Shaping a minibinder against an ABM domain protein

A phenylalanine projects from a helix of the target, an ABM domain-containing protein from Alphaproteobacteria, offering a nonpolar foothold among glutamines and acidic side chains. Beside it runs a strand whose backbone can pair with a binder.

Target sequence: MAVVTTLDIAGLTAEDYSRILDRIGVEKRPAGGIYQHIAHATDDGYRIIEIWDDKAGLELFLQDTLFPAAQELQIQREMTIMTQTLHNIFVPRIGDLTALANDAPGGPVKRAKV

Starting binder, 85 residues: SQVTTTYRPQSKPFRLGDALVVLTRVDAEEVDDADPRPRRSRAYYLRVRRADGSVQRVPGLTLAELARVLGISPAEVERHRAAAQ

Predicted structure:
Amino acid sequence: MAVVTTLDIAGLTAEDYSRILDRIGVEKRPAGGIYQHIAHATDDGYRIIEIWDDKAGLELFLQDTLFPAAQELQIQREMTIMTQTLHNIFVPRIGDLTALANDAPGGPVKRAKV
Amino acid sequence: SQVTTTYRPQSKPFRLGDALVVLTRVDAEEVDDADPRPRRSRAYYLRVRRADGSVQRVPGLTLAELARVLGISPAEVERHRAAAQ
Repeated sequence: MAVVTTLDIAGLTAEDYSRILDRIGVEKRPAGGIYQHIAHATDDGYRIIEIWDDKAGLELFLQDTLFPAAQELQIQREMTIMTQTLHNIFVPRIGDLTALANDAPGGPVKRAKV
Repeated sequence: SQVTTTYRPQSKPFRLGDALVVLTRVDAEEVDDADPRPRRSRAYYLRVRRADGSVQRVPGLTLAELARVLGISPAEVERHRAAAQ
């Protein structure tokens, strides 16, 4: 059963978020089992809301890919993950999501122009 | 049910030979729909990145077990933990 995962990463900055994503290349070569990734700043760091095929897939991605990259970049933060079973997903404008992602200020298109 | 997992770095990266090592604590809490009492656990692991780029995770239930796996004294593990405070 698919899960909704909420990741709270203490002290993470927008620059750190971008460095990690660029290092691992996950936006071009997504991990198996992820459906979507939404990120926003919080008062304390960053929150990431994802949908995965299962919790184990996220855990493997963290251990094998994300945490090693963060270690190499010397960006190690406390991360808290809350996992709940997916109840429903509703995306009326699924055909517009690529354009939205291209316009996102922290997304891969805007980062590549820097 | 609801599962909350927290990964807490317990050291800055430190070198052991050619490897770069980080100690991490994992705290978990699970609440079952049928039983409101939470189940909690704590475990430690090392993430070891070697010179060839390979990554190894070494699980352990205690810091003493991890010191033995690393081939260093428990006092040295504690020094790395204390330096991260």

That phenylalanine is target F67. At the start, binder Y7 and R47 lie against it, while the binder's first strand pairs with target M79, I81 and T83. Every gain, loss and unchanged outcome described here, like every structure, comes from computation rather than measurement.

Each mutant is made from and compared with the parent, the best design so far. Target residues are labelled as such, and all others belong to the binder.

1. What does R47I do in the third strand? Result: The modelled interface is about as good as before, and the parent stays. Isoleucine keeps the arginine's contact with target F67 but loses target P68 and the hydrogen bond to target Q71. P13 now meets that glutamine, which may offset the loss.

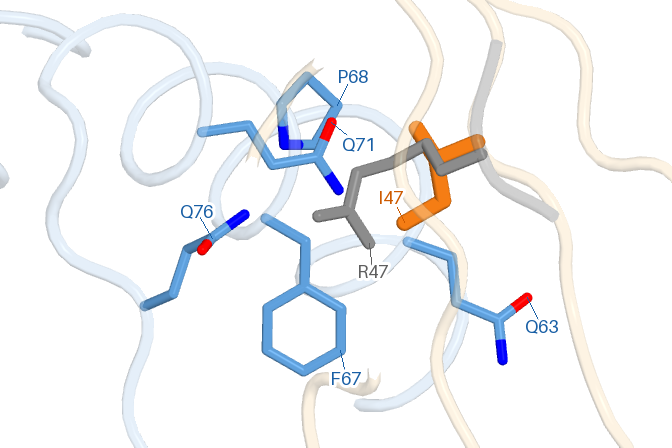
R47I, with the old side chain in gray, the new one in orange, and target Q63, F67, P68, Q71 and Q76 in blue. Here and below, any dashes link polar atoms that lie close in one sampled model; the text counts only contacts that most of the models share.

2. What follows from V22D/A34D/G60R, in the second strand, a loop and the fourth strand? Result: The modelled interface improves, and this mutant becomes the parent. D22 trades valine's packing against target Q71 and Q76 for a backbone hydrogen bond to the former, while T24 bonds to the latter. Unlike glycine, R60 reaches target Q63 and forms a salt bridge with target D64. D34, like the alanine, has no lasting contact. Elsewhere, Y7 gains target L62 and T6 releases target T80. The polar pairings plausibly suit this surface, but no single replacement can take the credit.

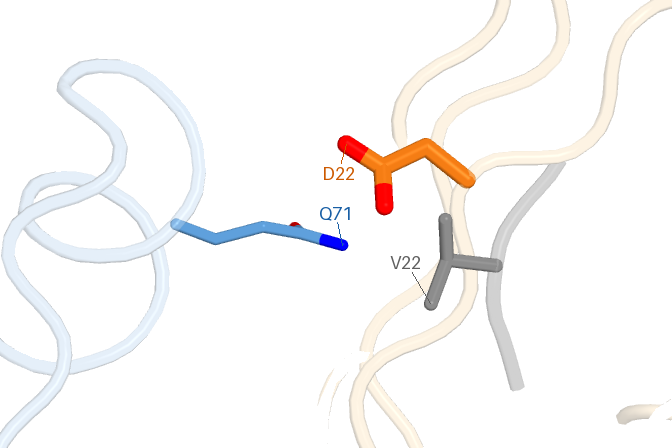
V22D beside target Q71, with the old binder laid onto the new pose.

3. How does the first strand respond to S11P? Result: The modelled interface deteriorates. Serine only grazes target Q76, and proline has no steady partner, but the hydrogen bonds from D22 and T24 to target Q71 and Q76 disappear. Proline restricts the backbone and may shift how the sheet sits.

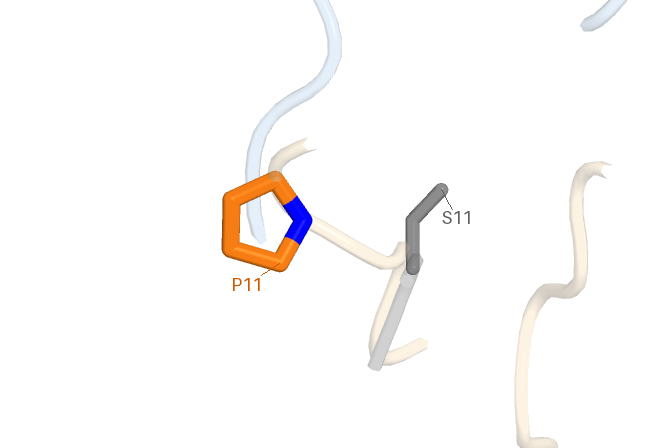
S11P, with the old binder laid onto the new pose and no target residue near enough to draw.

4. What happens when D22R reverses a charge in the second strand? Result: The modelled interface deteriorates sharply. The backbone hydrogen bond to target Q71 gives way to a glancing contact, and T24 loses target Q76. A new salt bridge between R60 and target E59 does not compensate. The long arginine may fit poorly beside these glutamines.

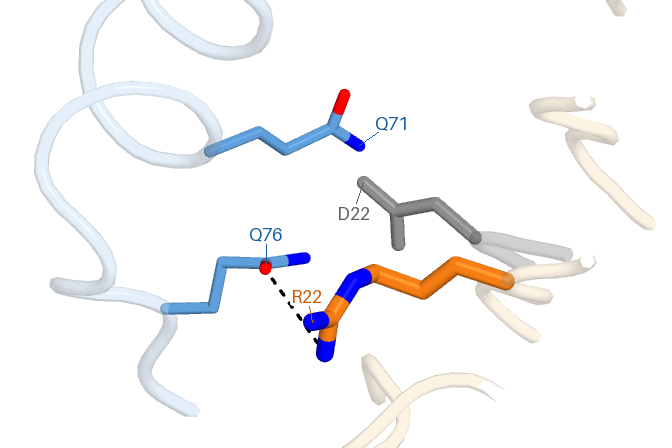
D22R with target Q71 and Q76, the old binder laid onto the new pose.

5. What comes of R8M in the first strand? Result: Here the modelled interface deteriorates. Methionine still rests against target E78 but, being neutral, cannot keep the arginine's salt bridge. D22 and T24 also lose their bonds to target Q71 and Q76. A long side chain alone seems insufficient opposite this glutamate.

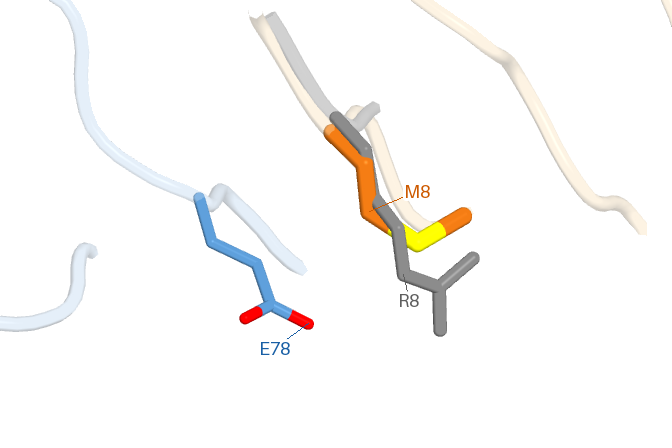
R8M next to target E78.

6. Does Q2A, in the loop at the chain's start, make a difference? Result: The modelled interface holds level, and the parent is kept. Alanine touches target M82 and Q84 just as glutamine does, suggesting that the longer polar side chain adds little.

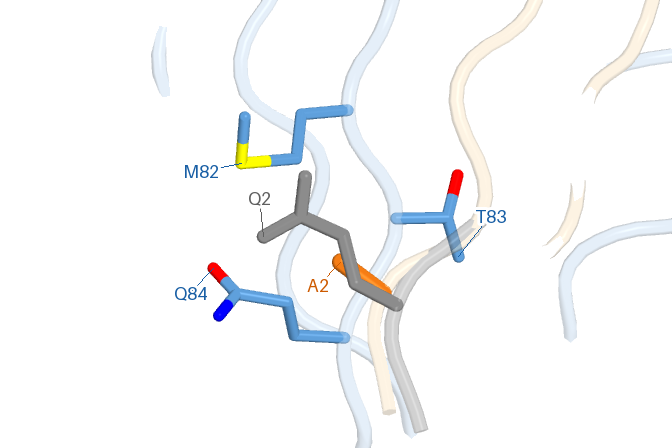
Q2A alongside target M82, T83 and Q84.

7. How does R8H fare in the first strand? Result: There is a large deterioration in the modelled interface. Histidine touches target E78 and hydrogen-bonds to it, but the salt bridge goes, as do the contacts of Q2 and V3 with target Q84 and K55. Histidine is short and mostly neutral, so this mutant and R8M together suggest a need for positive charge with reach.

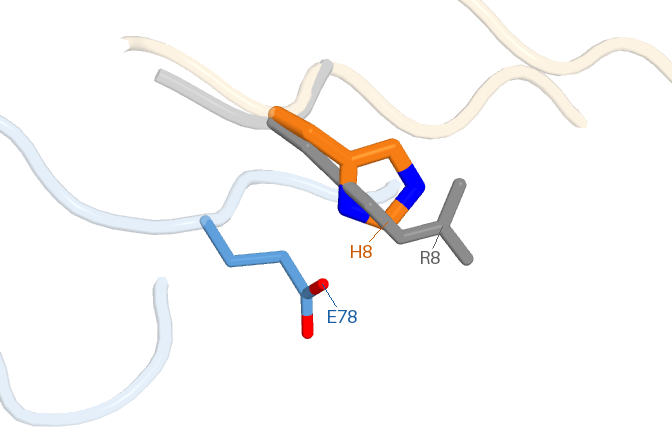
R8H next to target E78.

8. What does Y7P/E30V/R60P do across the first, second and fourth strands? Result: The modelled interface deteriorates severely, and the binder cannot be placed reliably. In the parent, Y7 lies against target L62, F67 and I81 and pairs with the backbone of target M79, while E30 and R60 form salt bridges with target K55 and D64. The ring and both charges are removed, and prolines can disrupt strands, so several causes are possible.

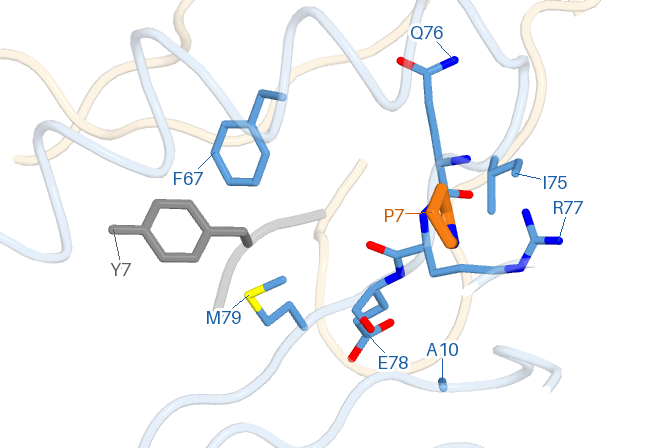
Y7P laid onto the parent's pose, with target A10, F67, I75, Q76, R77, E78 and M79.

9. What if D22Y puts an aromatic ring in the second strand? Result: The modelled interface deteriorates greatly. Tyrosine leans against target Q71 without the backbone hydrogen bond, T24 loses target Q76, and V3 loses target K55. As with arginine, extra bulk may disturb a close polar fit.

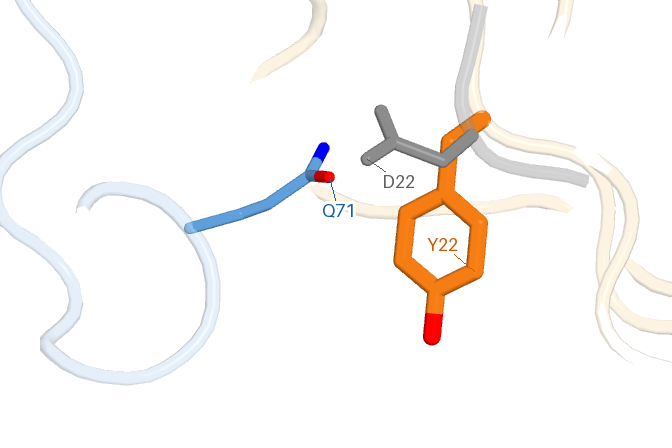
D22Y beside target Q71, with the old binder laid onto the new pose.

10. Where does T5Q, in the first strand, lead? Result: It makes the modelled interface deteriorate. Glutamine keeps threonine's backbone pairing with target I81 and adds a hydrogen bond to target E59. However, D22 and T24 lose their bonds to target Q71 and Q76, so the local gain appears to cost more elsewhere.

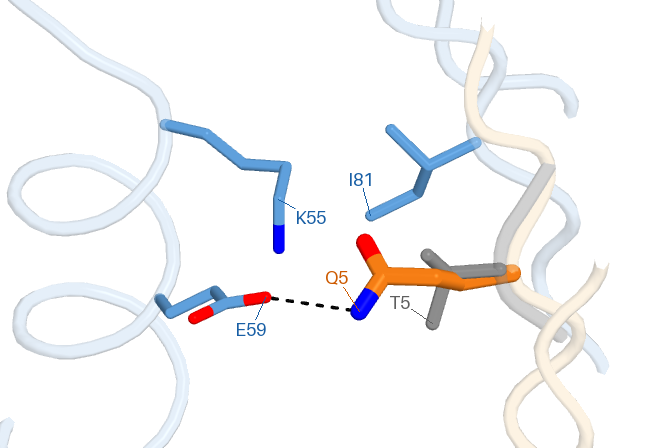
T5Q among target K55, E59 and I81.

11. What is the effect of L23P in the second strand? Result: The modelled interface deteriorates steeply, with no dependable bound arrangement. L23 only brushes target Q71, so lost contact is an unlikely explanation. Proline lacks the backbone NH used in sheet pairing and probably distorts the strand carrying D22 and T24.

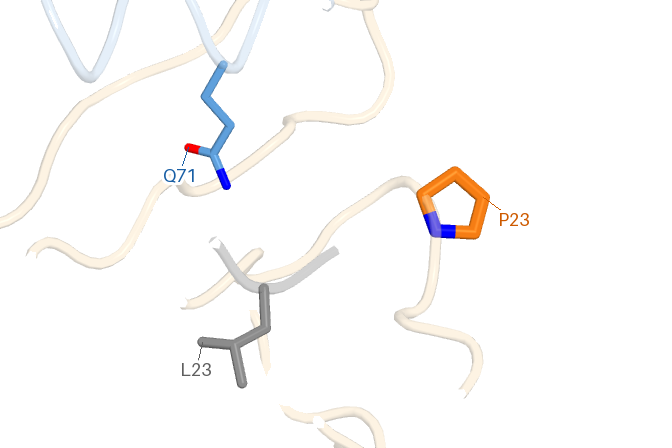
L23P laid onto the parent's pose, near target Q71.

12. How does T6S/L23Q/L46S affect the first three strands? Result: The modelled interface deteriorates drastically, leaving the binder's position uncertain. In the parent, T6 touches target E78, while both leucines hardly reach target Q71. Making the leucines polar may weaken the binder's own core, though their effect cannot be separated from that of T6S.

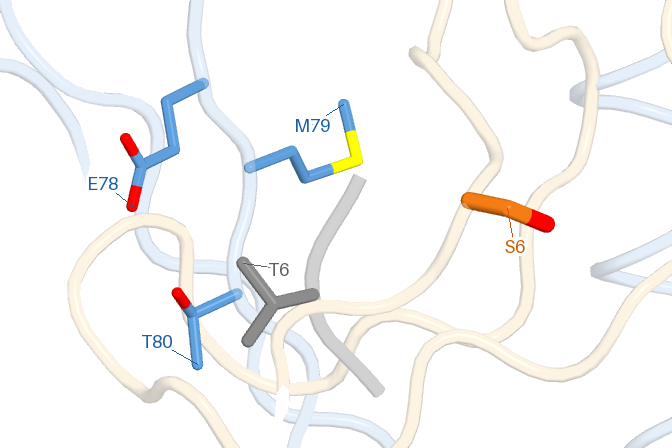
T6S laid onto the parent's pose, with target E78, M79 and T80.

13. What does A51P bring to a loop? Result: The modelled interface improves, and the replacement is carried forward. Neither alanine nor proline keeps contact with the target, and V26 loses target F67, so the contacts do not explain the gain. Proline might steady the turn between the third and fourth strands.

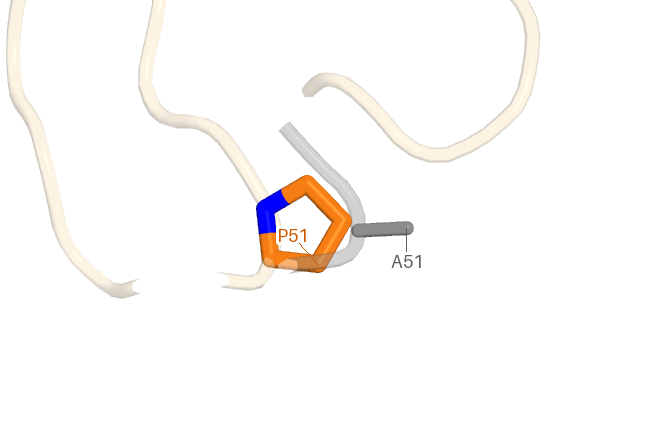
A51P, with no target residue near enough to draw.

14. How does the third strand take L46F? Result: The modelled interface deteriorates markedly. Both side chains merely skim target Q71, and T24 gains contact with it, which leaves the decline unexplained. The larger ring may crowd the binder's interior.

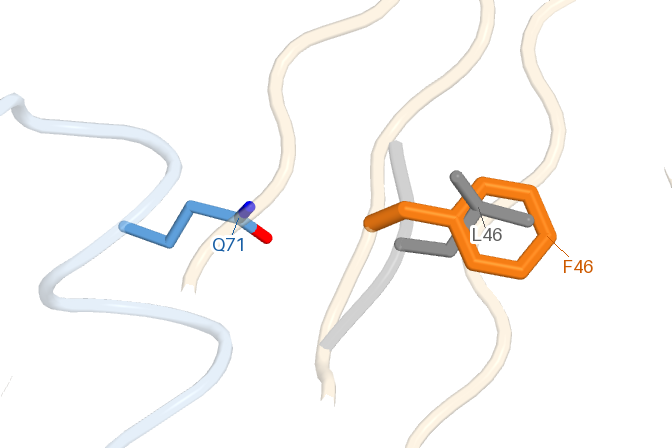
L46F near target Q71.

15. What happens with D22V/L46F/R60S, in the second, third and fourth strands? Result: The modelled interface deteriorates by a wide margin. Valine touches target Q71 without the backbone hydrogen bond, and T24 loses its bond to target Q76. Serine gives up the arginine's contacts with target Q63 and D64, and F46 has no steady partner. Since L46F is damaging alone, the cost of the other replacements is unclear.

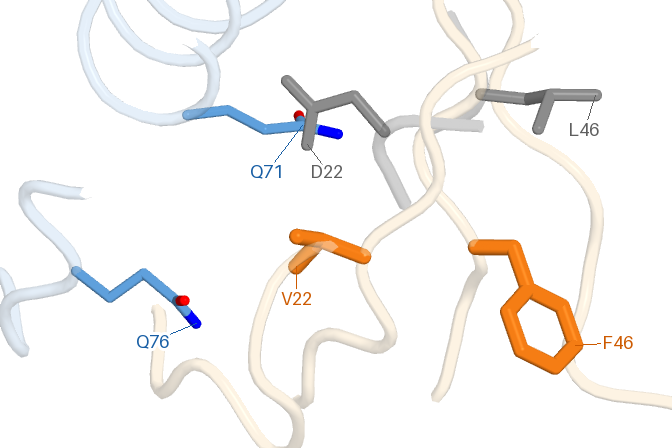
D22V and L46F with target Q71 and Q76, the old binder laid onto the new pose.

16. What does R57Y change in the fourth strand? Result: The modelled interface deteriorates heavily. Arginine forms a salt bridge with target E72, though it sits near the like charge of target R23. Tyrosine instead lies against target Q63 and bonds to its backbone. D22 exchanges its backbone bond to target Q71 for another hydrogen bond, and T24 loses target Q76. These shifts seem to outweigh any relief from repulsion.

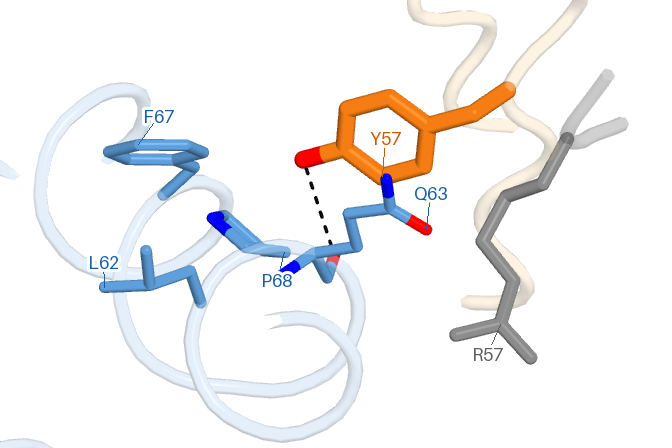
R57Y with target L62, Q63, F67 and P68, the old binder laid onto the new pose.

17. What comes of V3A/E30G/L46K, spread over the first three strands? Result: The modelled interface deteriorates severely, and no trustworthy complex emerges. In the parent, V3 pairs with the backbone of target T83 and touches target K55, which also forms a salt bridge with E30. Trimming both side chains could loosen this end, while lysine may put a charge in the binder's core. Their shares of the loss are unknown.

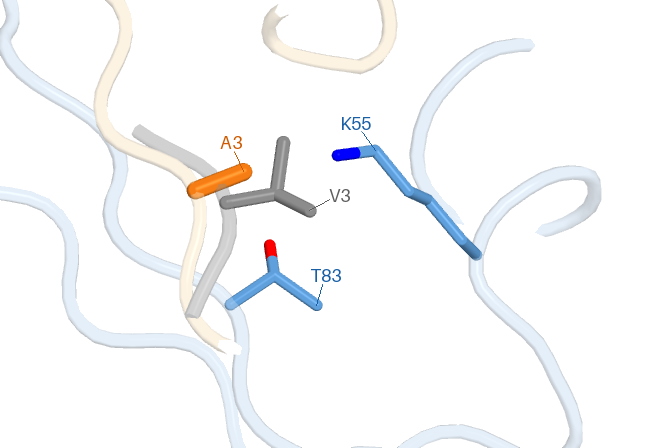
V3A with target K55 and T83.

18. How does P13R play out in the first strand? Result: The modelled interface improves, giving a new parent. Proline has no lasting contact, whereas arginine just reaches target Q74. T24 gains packing against target Q71 while losing it against target Q76, R60 adds a hydrogen bond to target Q63, and Q2 loses one to target Q84. With so light a direct contact, the benefit may come from the sheet settling differently.

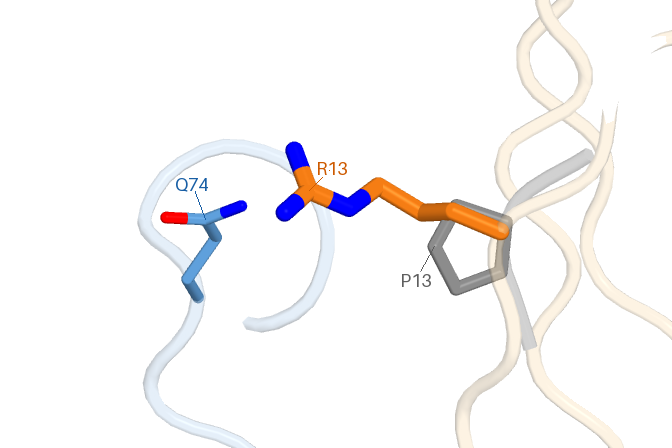
P13R near target Q74.

19. What does Y7R do in the first strand? Result: The modelled interface deteriorates sharply, and the parent stays. Tyrosine's contacts with target L62, F67 and I81 vanish, along with its backbone pairing to target M79. Arginine ends up near the positive charge of target R77. It probably both suits the nonpolar patch poorly and meets repulsion.

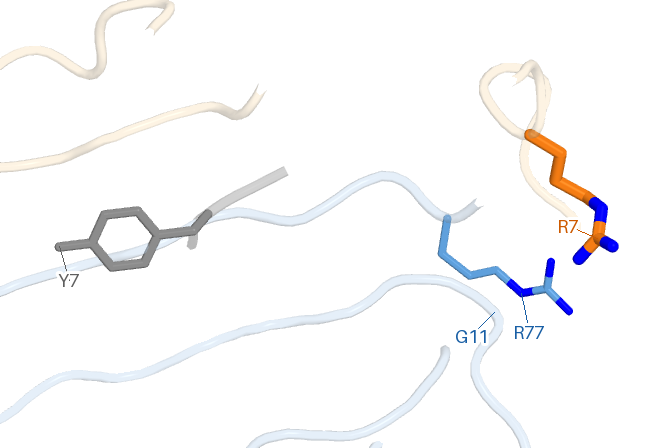
Y7R with target G11 and R77, the old binder laid onto the new pose.

The best design overall carries P13R/V22D/A34D/A51P/G60R. Its modelled interface is greatly improved over the start and is predicted with confidence.

Final sequence: SQVTTTYRPQSKRFRLGDALVDLTRVDAEEVDDDDPRPRRSRAYYLRVRRPDGSVQRVPRLTLAELARVLGISPAEVERHRAAAQ

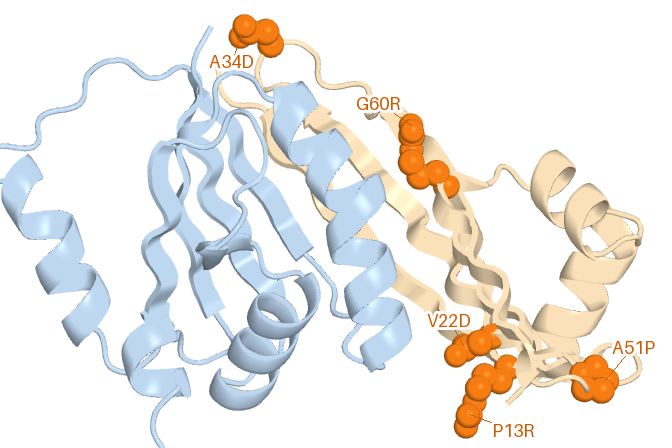
The final complex, with the target in pale blue, the binder in pale orange and the side chains that differ from the start as orange spheres.

What does this target want from a binder? The predictions favor a strand that pairs through positions 3, 5 and 7 with the backbone of target T83, I81 and M79. On that strand, they favor tyrosine at 7 to cover target L62, F67 and I81, and arginine at 8 for a salt bridge with target E78. V3 and E30 meet target K55, although neither is tested alone.

Across the rest of the sheet, the predictions favor short polar residues, D22 and T24, bonding to target Q71 and Q76. Those bonds are lost in many of the poorer mutants, even when the replacement lies elsewhere. V26 and Y45 add cover over target F67, and arginine at 60 engages target Q63. Arginine at 13 and a loop proline at 51 help with little or no direct contact, while alanine at 2 and isoleucine at 47 are tolerated in the parents where they are tried.

The predictions disfavor arginine at 7, loss of the charge at 8, bulky residues at 22, glutamine at 5, tyrosine at 57 and new strand prolines at 11 or 23. They also favor keeping leucine at 23 and 46, which scarcely meet the target but may support the sheet that does.